Mutating a nanobody against cardiac myosin-binding protein C

The target is a fibronectin type-III domain of human cardiac myosin-binding protein C.

Target sequence: EPTHLAVEDVSDTTVSLKWRPPERVGAGGLDGYSVEYCPEGCSEWVAALQGLTEHTSILVKDLPTGARLLFRVRAHNMAGPGAPVTTTEPVTVQEI

Starting nanobody, numbered sequentially along the chain: QVQLVETGGGLVQPGGSLRLSCAASGFTSGPLYMGWARQVPGKGLEWVSYIWSGGNTYYQDSVKGRFTISRDNAKSTVYLQMNSLKPEDTAVYYCATAHFPYGYPYPRMSWGQGTQVTVSS

Predicted complex (target, then binder):
Amino acid sequence: EPTHLAVEDVSDTTVSLKWRPPERVGAGGLDGYSVEYCPEGCSEWVAALQGLTEHTSILVKDLPTGARLLFRVRAHNMAGPGAPVTTTEPVTVQEI
Amino acid sequence: QVQLVETGGGLVQPGGSLRLSCAASGFTSGPLYMGWARQVPGKGLEWVSYIWSGGNTYYQDSVKGRFTISRDNAKSTVYLQMNSLKPEDTAVYYCATAHFPYGYPYPRMSWGQGTQVTVSS
Repeated sequence: EPTHLAVEDVSDTTVSLKWRPPERVGAGGLDGYSVEYCPEGCSEWVAALQGLTEHTSILVKDLPTGARLLFRVRAHNMAGPGAPVTTTEPVTVQEI
Repeated sequence: QVQLVETGGGLVQPGGSLRLSCAASGFTSGPLYMGWARQVPGKGLEWVSYIWSGGNTYYQDSVKGRFTISRDNAKSTVYLQMNSLKPEDTAVYYCATAHFPYGYPYPRMSWGQGTQVTVSS
């Protein structure tokens, strides 16, 4: 799983996240990361991007102001997705 | 491309009710969320209410208990039932959605043309 998932910055419509690669990468290496978010109290997670990113950061745009969201990141390899790391408290999409 | 068509606006007396509808078409995948923002004269846009793909809802404080958002996934339509309307609810109401465009991995917003709601004696 990725480590050190942190919210780097928040605006009225965006959330910037960063993390570190997992300590172990299986045979065949890392394919990338998926990022999802979930409104506080949700039952289903929503993709922040279609597919995977090779980067260890993302700017999630076009979020509705006032939303309270949890974010999670998974590393993917040839065996599929790993365990996620999730933000510990909801992030409010609002500057200041 | 994604198209949003709002209906249901109009003139209503204080205390009255209106139901806004927003029909969406052209998604390549389902929307992440859909909802309503309004443009009050002399102010910027503000979110009123939205519903996430998983069903969770949001309401701004000034409309809680008076407005109800709902959706019909089979028709790709979202509704805003507006009860106990006040003059301060007067605005142009825009339907908005976030979705994934074809060939682009990040979401983008699409907006309707707006429908006028006027609450006046």

All structures and binding outcomes described here come from computation, not from measurement.

The first candidate carries S29→T + Y33→E, both in CDR1. Nanobody S29 only grazes target Q50, while Y33 hydrogen-bonds to the backbone of target D62 and rests against P64. Predicted affinity is much lower, and the model cannot place the nanobody reliably. Glutamate probably suits position 33 poorly, since it removes a ring from the proline and brings negative charge near an aspartate, but its effect cannot be separated from that of S29→T.

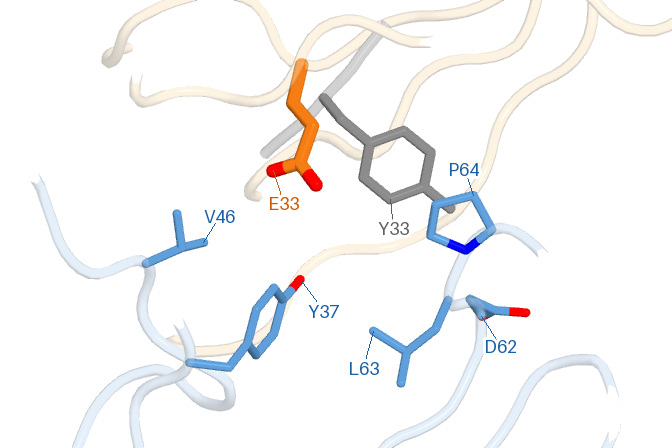
Y33→E laid onto the earlier pose near target D62, L63 and P64, with the old side chain in gray, the new one in orange and target residues in blue. Here and below, any dashes link polar atoms that lie close in one sampled model; the text goes by what most predictions agree on, which may be fewer bonds.

The next candidate is F100→V in CDR3, where the phenylalanine lies along the target loop formed by A47, A48, L49 and Q50. The calculation strongly disfavors it, and no dependable pose emerges. Valine is also hydrophobic, but it is probably too short to cover the stretch that the ring spans.

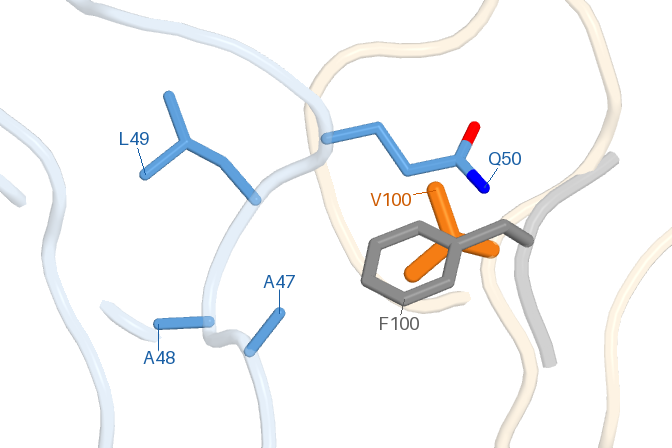
F100→V superimposed on the earlier pose, beside target A47, A48, L49 and Q50.

Y50→R + W52→L replaces two aromatic residues in CDR2. Nanobody Y50 sits against target P64, and W52 covers a largely nonpolar patch made of Y37, P39, P64, A67 and L69. The pair is predicted to impair binding severely, leaving the arrangement of the complex uncertain. Either a charge beside the proline or a smaller side chain over the patch could be responsible.

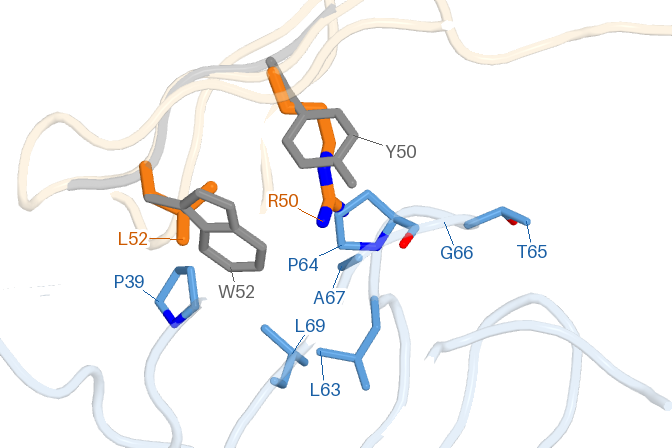
Y50→R + W52→L laid onto the earlier pose, with target P39, P64, A67 and L69 among the residues drawn.

A98→S + F100→Y adds a hydroxyl at each of two CDR3 positions. Nanobody A98 is at the fringe of target D62, and F100 lies along the target loop from A47 to Q50. Predicted affinity is lower, and there is no trustworthy pose from which to read contacts. The loop may prefer a wholly nonpolar ring, although the serine could also contribute.

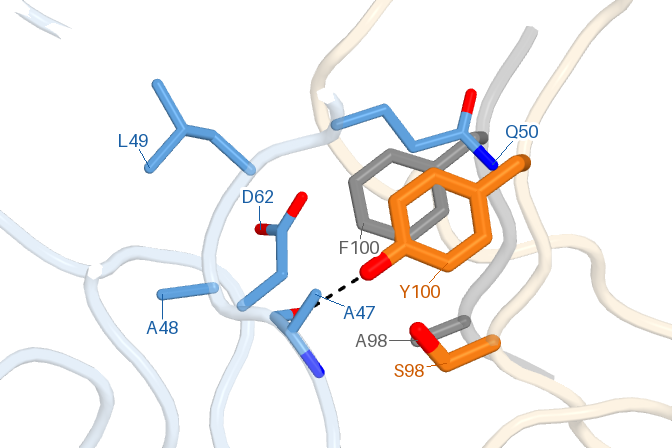
A98→S + F100→Y with target D62 and the loop from A47 to Q50.

S53→L changes a CDR2 serine that just brushes target V46. This candidate is disfavored by the calculation, which fails to settle on a binding mode. Leucine beside valine might seem a natural match, but the larger side chain may crowd the site or disturb the CDR2 turn.

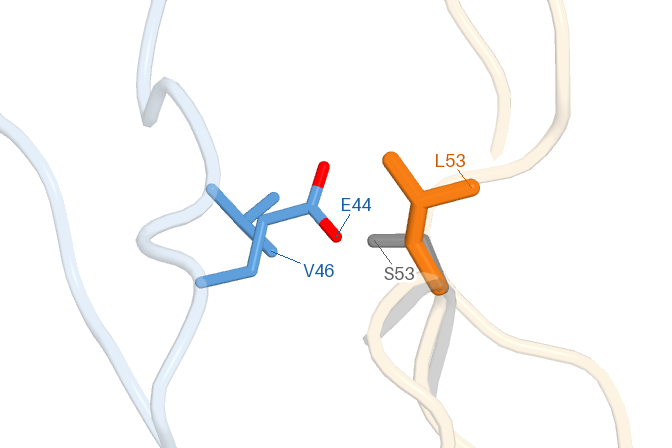
S53→L near target E44 and V46.

Y50→D acts alone on the nanobody tyrosine that meets target P64. Predicted affinity falls sharply, and the pose becomes unreliable. Here the loss can be assigned to position 50. Aspartate probably fails to cover the proline, and burying its charge near backbone carbonyls would be costly.

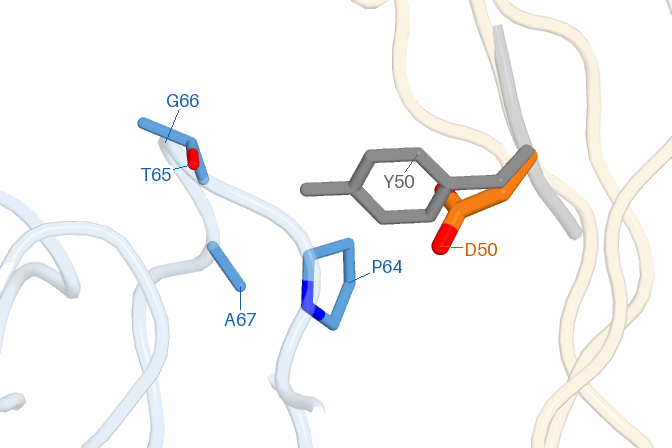
Y50→D superimposed on the earlier pose, next to target P64, T65, G66 and A67.

In CDR3, Y104→L replaces a tyrosine that has only marginal contact with target Q50. Predicted affinity is essentially unchanged, and the starting nanobody remains the best design so far. Leucine is just as peripheral to Q50, which suggests that this ring contributes little to the interface.

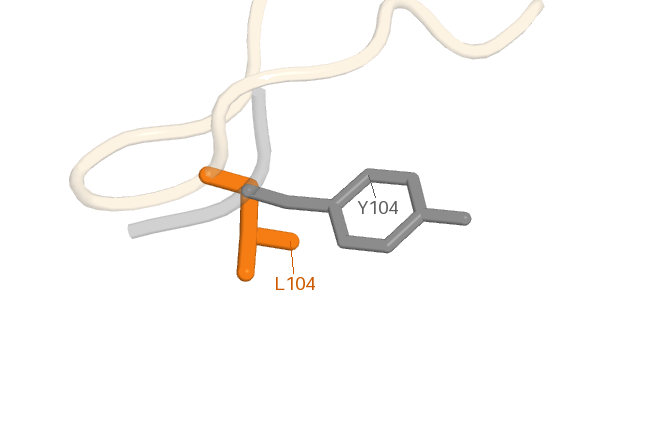
Y104→L, with no target residue close enough to be drawn.

F100→H puts a different ring in place of the nanobody phenylalanine on target A47 through Q50. The mutation is predicted to impair binding, and no clear pose is found. Histidine is flat but smaller and more polar. Taken with the valine and tyrosine candidates, this suggests that the site wants both the breadth and the nonpolar character of phenylalanine.

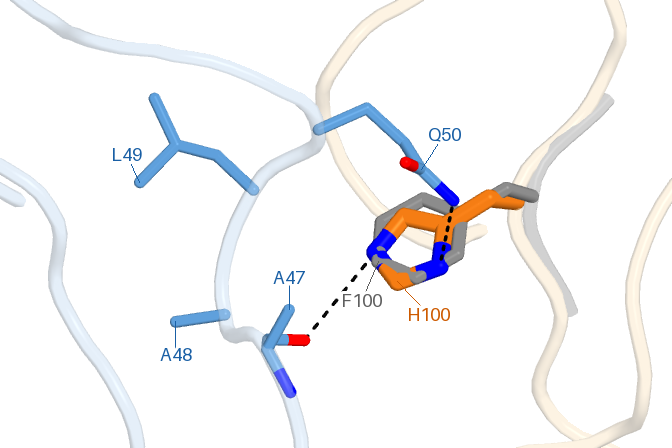
F100→H alongside target A47, A48, L49 and Q50.

Y58→W enlarges a CDR2 residue that only skims target G66. Predicted affinity is higher, so this becomes the best design so far. The tryptophan now lies against G66, and nanobody Y50 gains a hydrogen bond to the backbone of target T65. Glycine leaves the main chain exposed, and a broad, flat ring system can settle onto it, plausibly steadying the neighboring contacts as well.

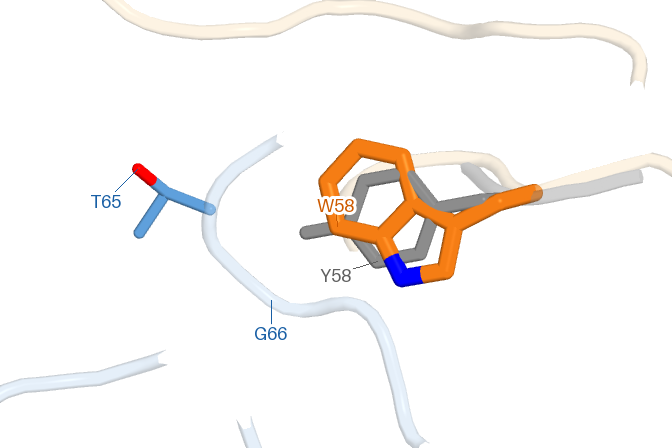
Y58→W beside target T65 and G66.

On top of W58, R108→E reverses the charge of a CDR3 residue that makes glancing contact with target D62. The calculation favors the change, and E108 is carried forward. The glutamate has the same faint contact with D62. The contacts do not explain the gain, and simple charge pairing with an aspartate would have suggested the opposite.

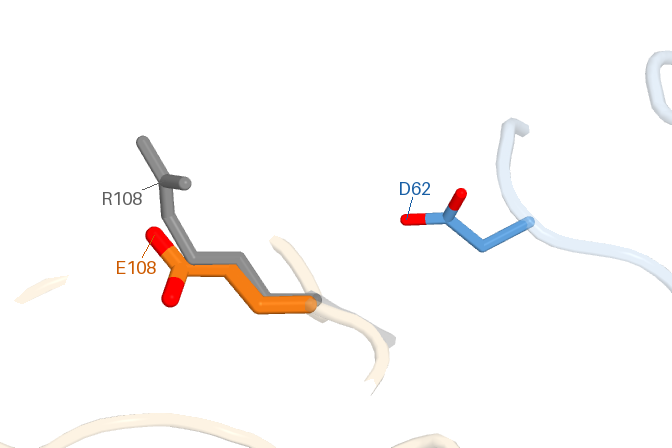
R108→E near target D62.

G54→S gives a side chain to a CDR2 glycine at the edge of target S43 and E44. Against the best design so far, predicted affinity is lower. The serine only brushes target C42 and E44. It may sacrifice some of glycine's backbone freedom without adding enough contact to compensate.

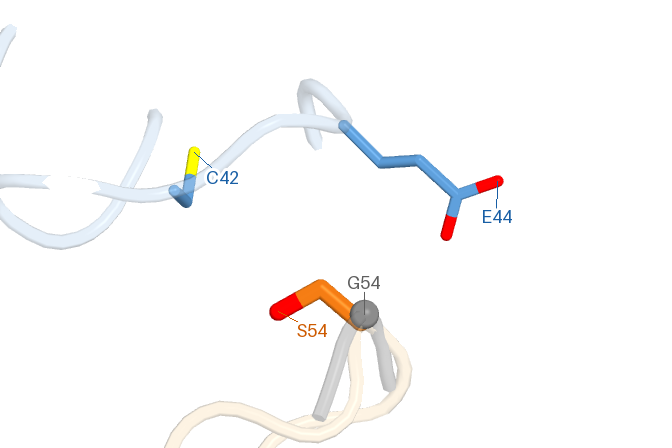
G54→S near target C42 and E44.

L32→S + G54→E alters both CDR1 and CDR2. Nanobody L32 rests on target V46, while G54 hardly reaches S43 and E44. This combination is heavily disfavored by the calculation. S32 only grazes target Y37 and V46, and although E54 presses against C42 and E44, nanobody N56 loses its hold on P39 and C42. The hydrogen bond from nanobody Y50 to target T65 also disappears. Lost hydrophobic contact at V46 and repulsion between the two glutamates are both plausible causes.

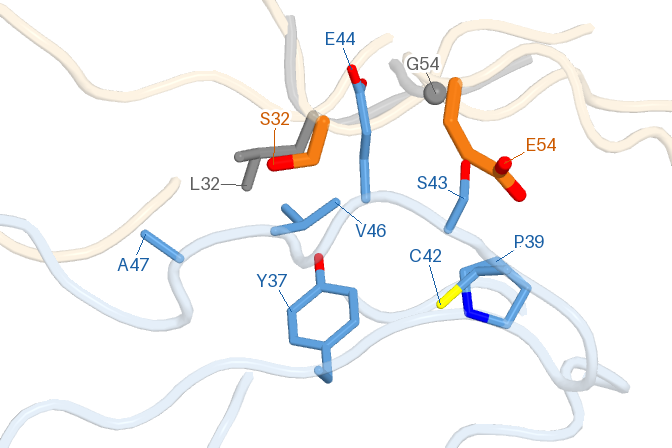
G54→E + L32→S with target residues including Y37, C42, E44 and V46.

Y33→M + Y50→L exchanges two nanobody tyrosines for aliphatic residues. In the best design so far, both touch target P64, with Y33 hydrogen-bonding to the D62 backbone. Y50 also contacts A67 and hydrogen-bonds to the backbone of T65 and A67. Predicted affinity is far lower. M33 makes no consistent contact, and L50 keeps only P64. Nanobody W52 shifts from target A67 and L69 toward V46, and W58 leaves G66. New hydrogen bonds, from nanobody W52 to target Y37 and from nanobody N56 to the target E44 backbone, do not make up the difference. The tyrosines appear to position the interface in a way that hydrophobic bulk alone cannot.

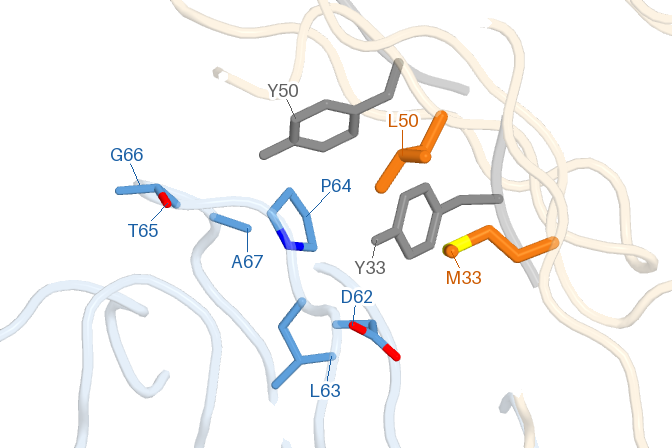
Y50→L + Y33→M along the target segment from D62 to A67.

W52→F + G54→T makes two changes in CDR2. The tryptophan covers target Y37, P39, P64, A67 and L69, and the glycine lies just short of S43 and E44. Together they are predicted to improve binding, and both join W58 and E108 in the best design so far. F52 retains the whole patch, T54 fits against target C42 and E44, and nanobody Y50 adds a hydrogen bond to the target P64 backbone. Threonine may supply contact that serine could not, without glutamate's charge, or the smaller ring may seat the loop more snugly. Neither mutation is tested alone, so the credit belongs to the pair.

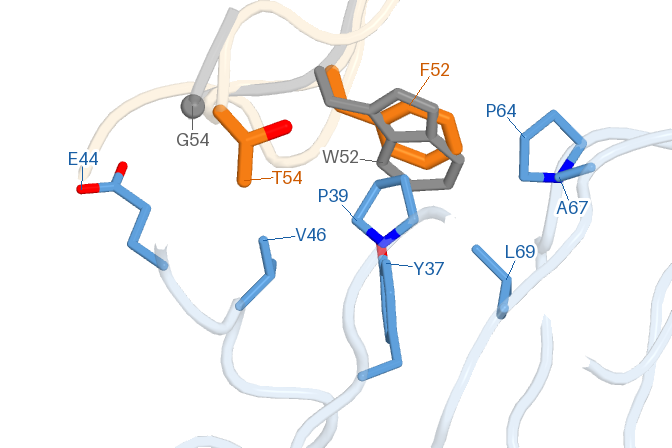
W52→F + G54→T with target Y37, P39, E44, V46, P64, A67 and L69.

F52→I swaps the new nanobody phenylalanine, on that same patch of Y37, P39, P64, A67 and L69, for a branched side chain. A large drop in affinity is predicted. Isoleucine reaches only target P39. Nanobody W47 also loses target P64, Y50 loses its packing against A67, and W58 loses a hydrogen bond to the G66 backbone. With tryptophan and phenylalanine both accommodated, and the earlier leucine candidate disfavored, the patch seems to need an aromatic ring.

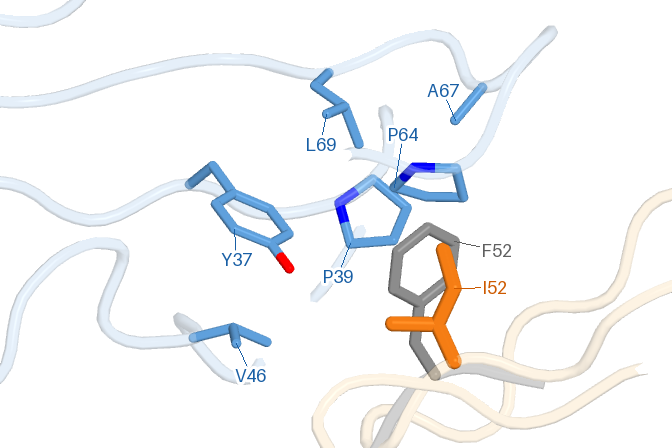
F52→I over target Y37, P39, V46, P64, A67 and L69.

Y106→H + M109→I changes two CDR3 residues, which lean on target L49 and D62 respectively. The calculation finds little difference, and neither mutation is kept. H106 still meets L49 and I109 still meets D62, so these contacts seem to tolerate some variation in side chain.

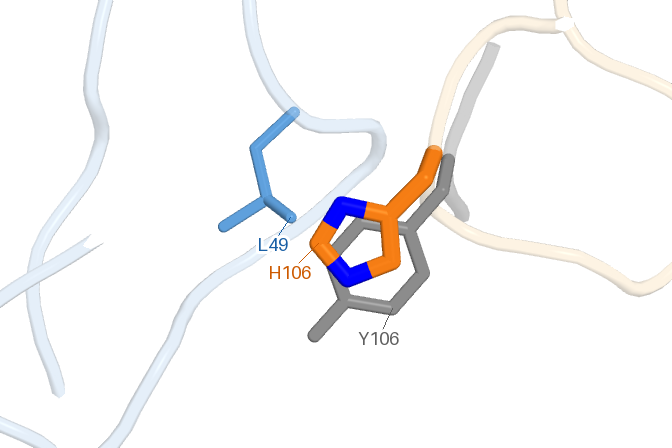
Y106→H beside target L49.

The best design overall carries W52→F + G54→T + Y58→W + R108→E. Its predicted affinity is much higher than that of the starting nanobody, and its interface is modelled with confidence.

Final sequence: QVQLVETGGGLVQPGGSLRLSCAASGFTSGPLYMGWARQVPGKGLEWVSYIFSTGNTWYQDSVKGRFTISRDNAKSTVYLQMNSLKPEDTAVYYCATAHFPYGYPYPEMSWGQGTQVTVSS

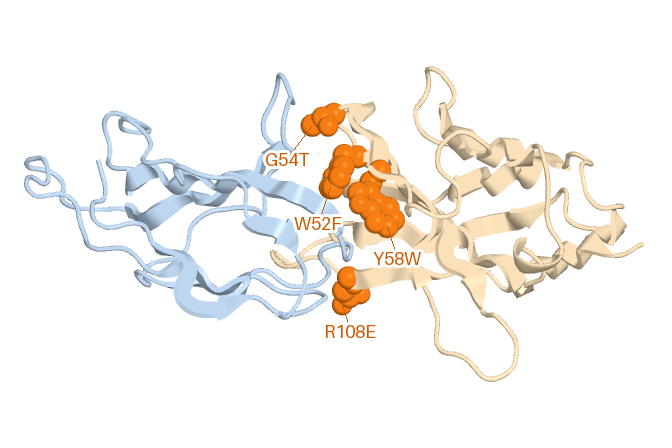
The final complex, with the target in pale blue, the nanobody in pale orange and the side chains that differ from the start as orange spheres.

For this target, the predictions favor an aromatic cluster around its loop from D62 to A67. Nanobody Y33 and Y50 pair ring contact on P64 with hydrogen bonds to the target backbone, and framework W47 lies against P64 and T65. Position 58 does better with tryptophan than tyrosine over target G66. Position 52 calls for an aromatic ring on the patch of Y37, P39, P64, A67 and L69, with phenylalanine favored in combination with T54, which joins nanobody N56 at target C42.

The other anchor is nanobody F100 along target A47 to Q50, where phenylalanine is preferred to every substitute tried. Nearby, nanobody P105 makes a backbone hydrogen bond to target Q50, and L32 covers target V46. Positions 104, 106 and 109 accept the substitutions tried, and glutamate is favored over arginine at 108 for reasons the contacts do not reveal. The predictions argue against charged or aliphatic replacements in the aromatic cluster, a smaller or more polar residue at 100, leucine at 53 and serine at 54.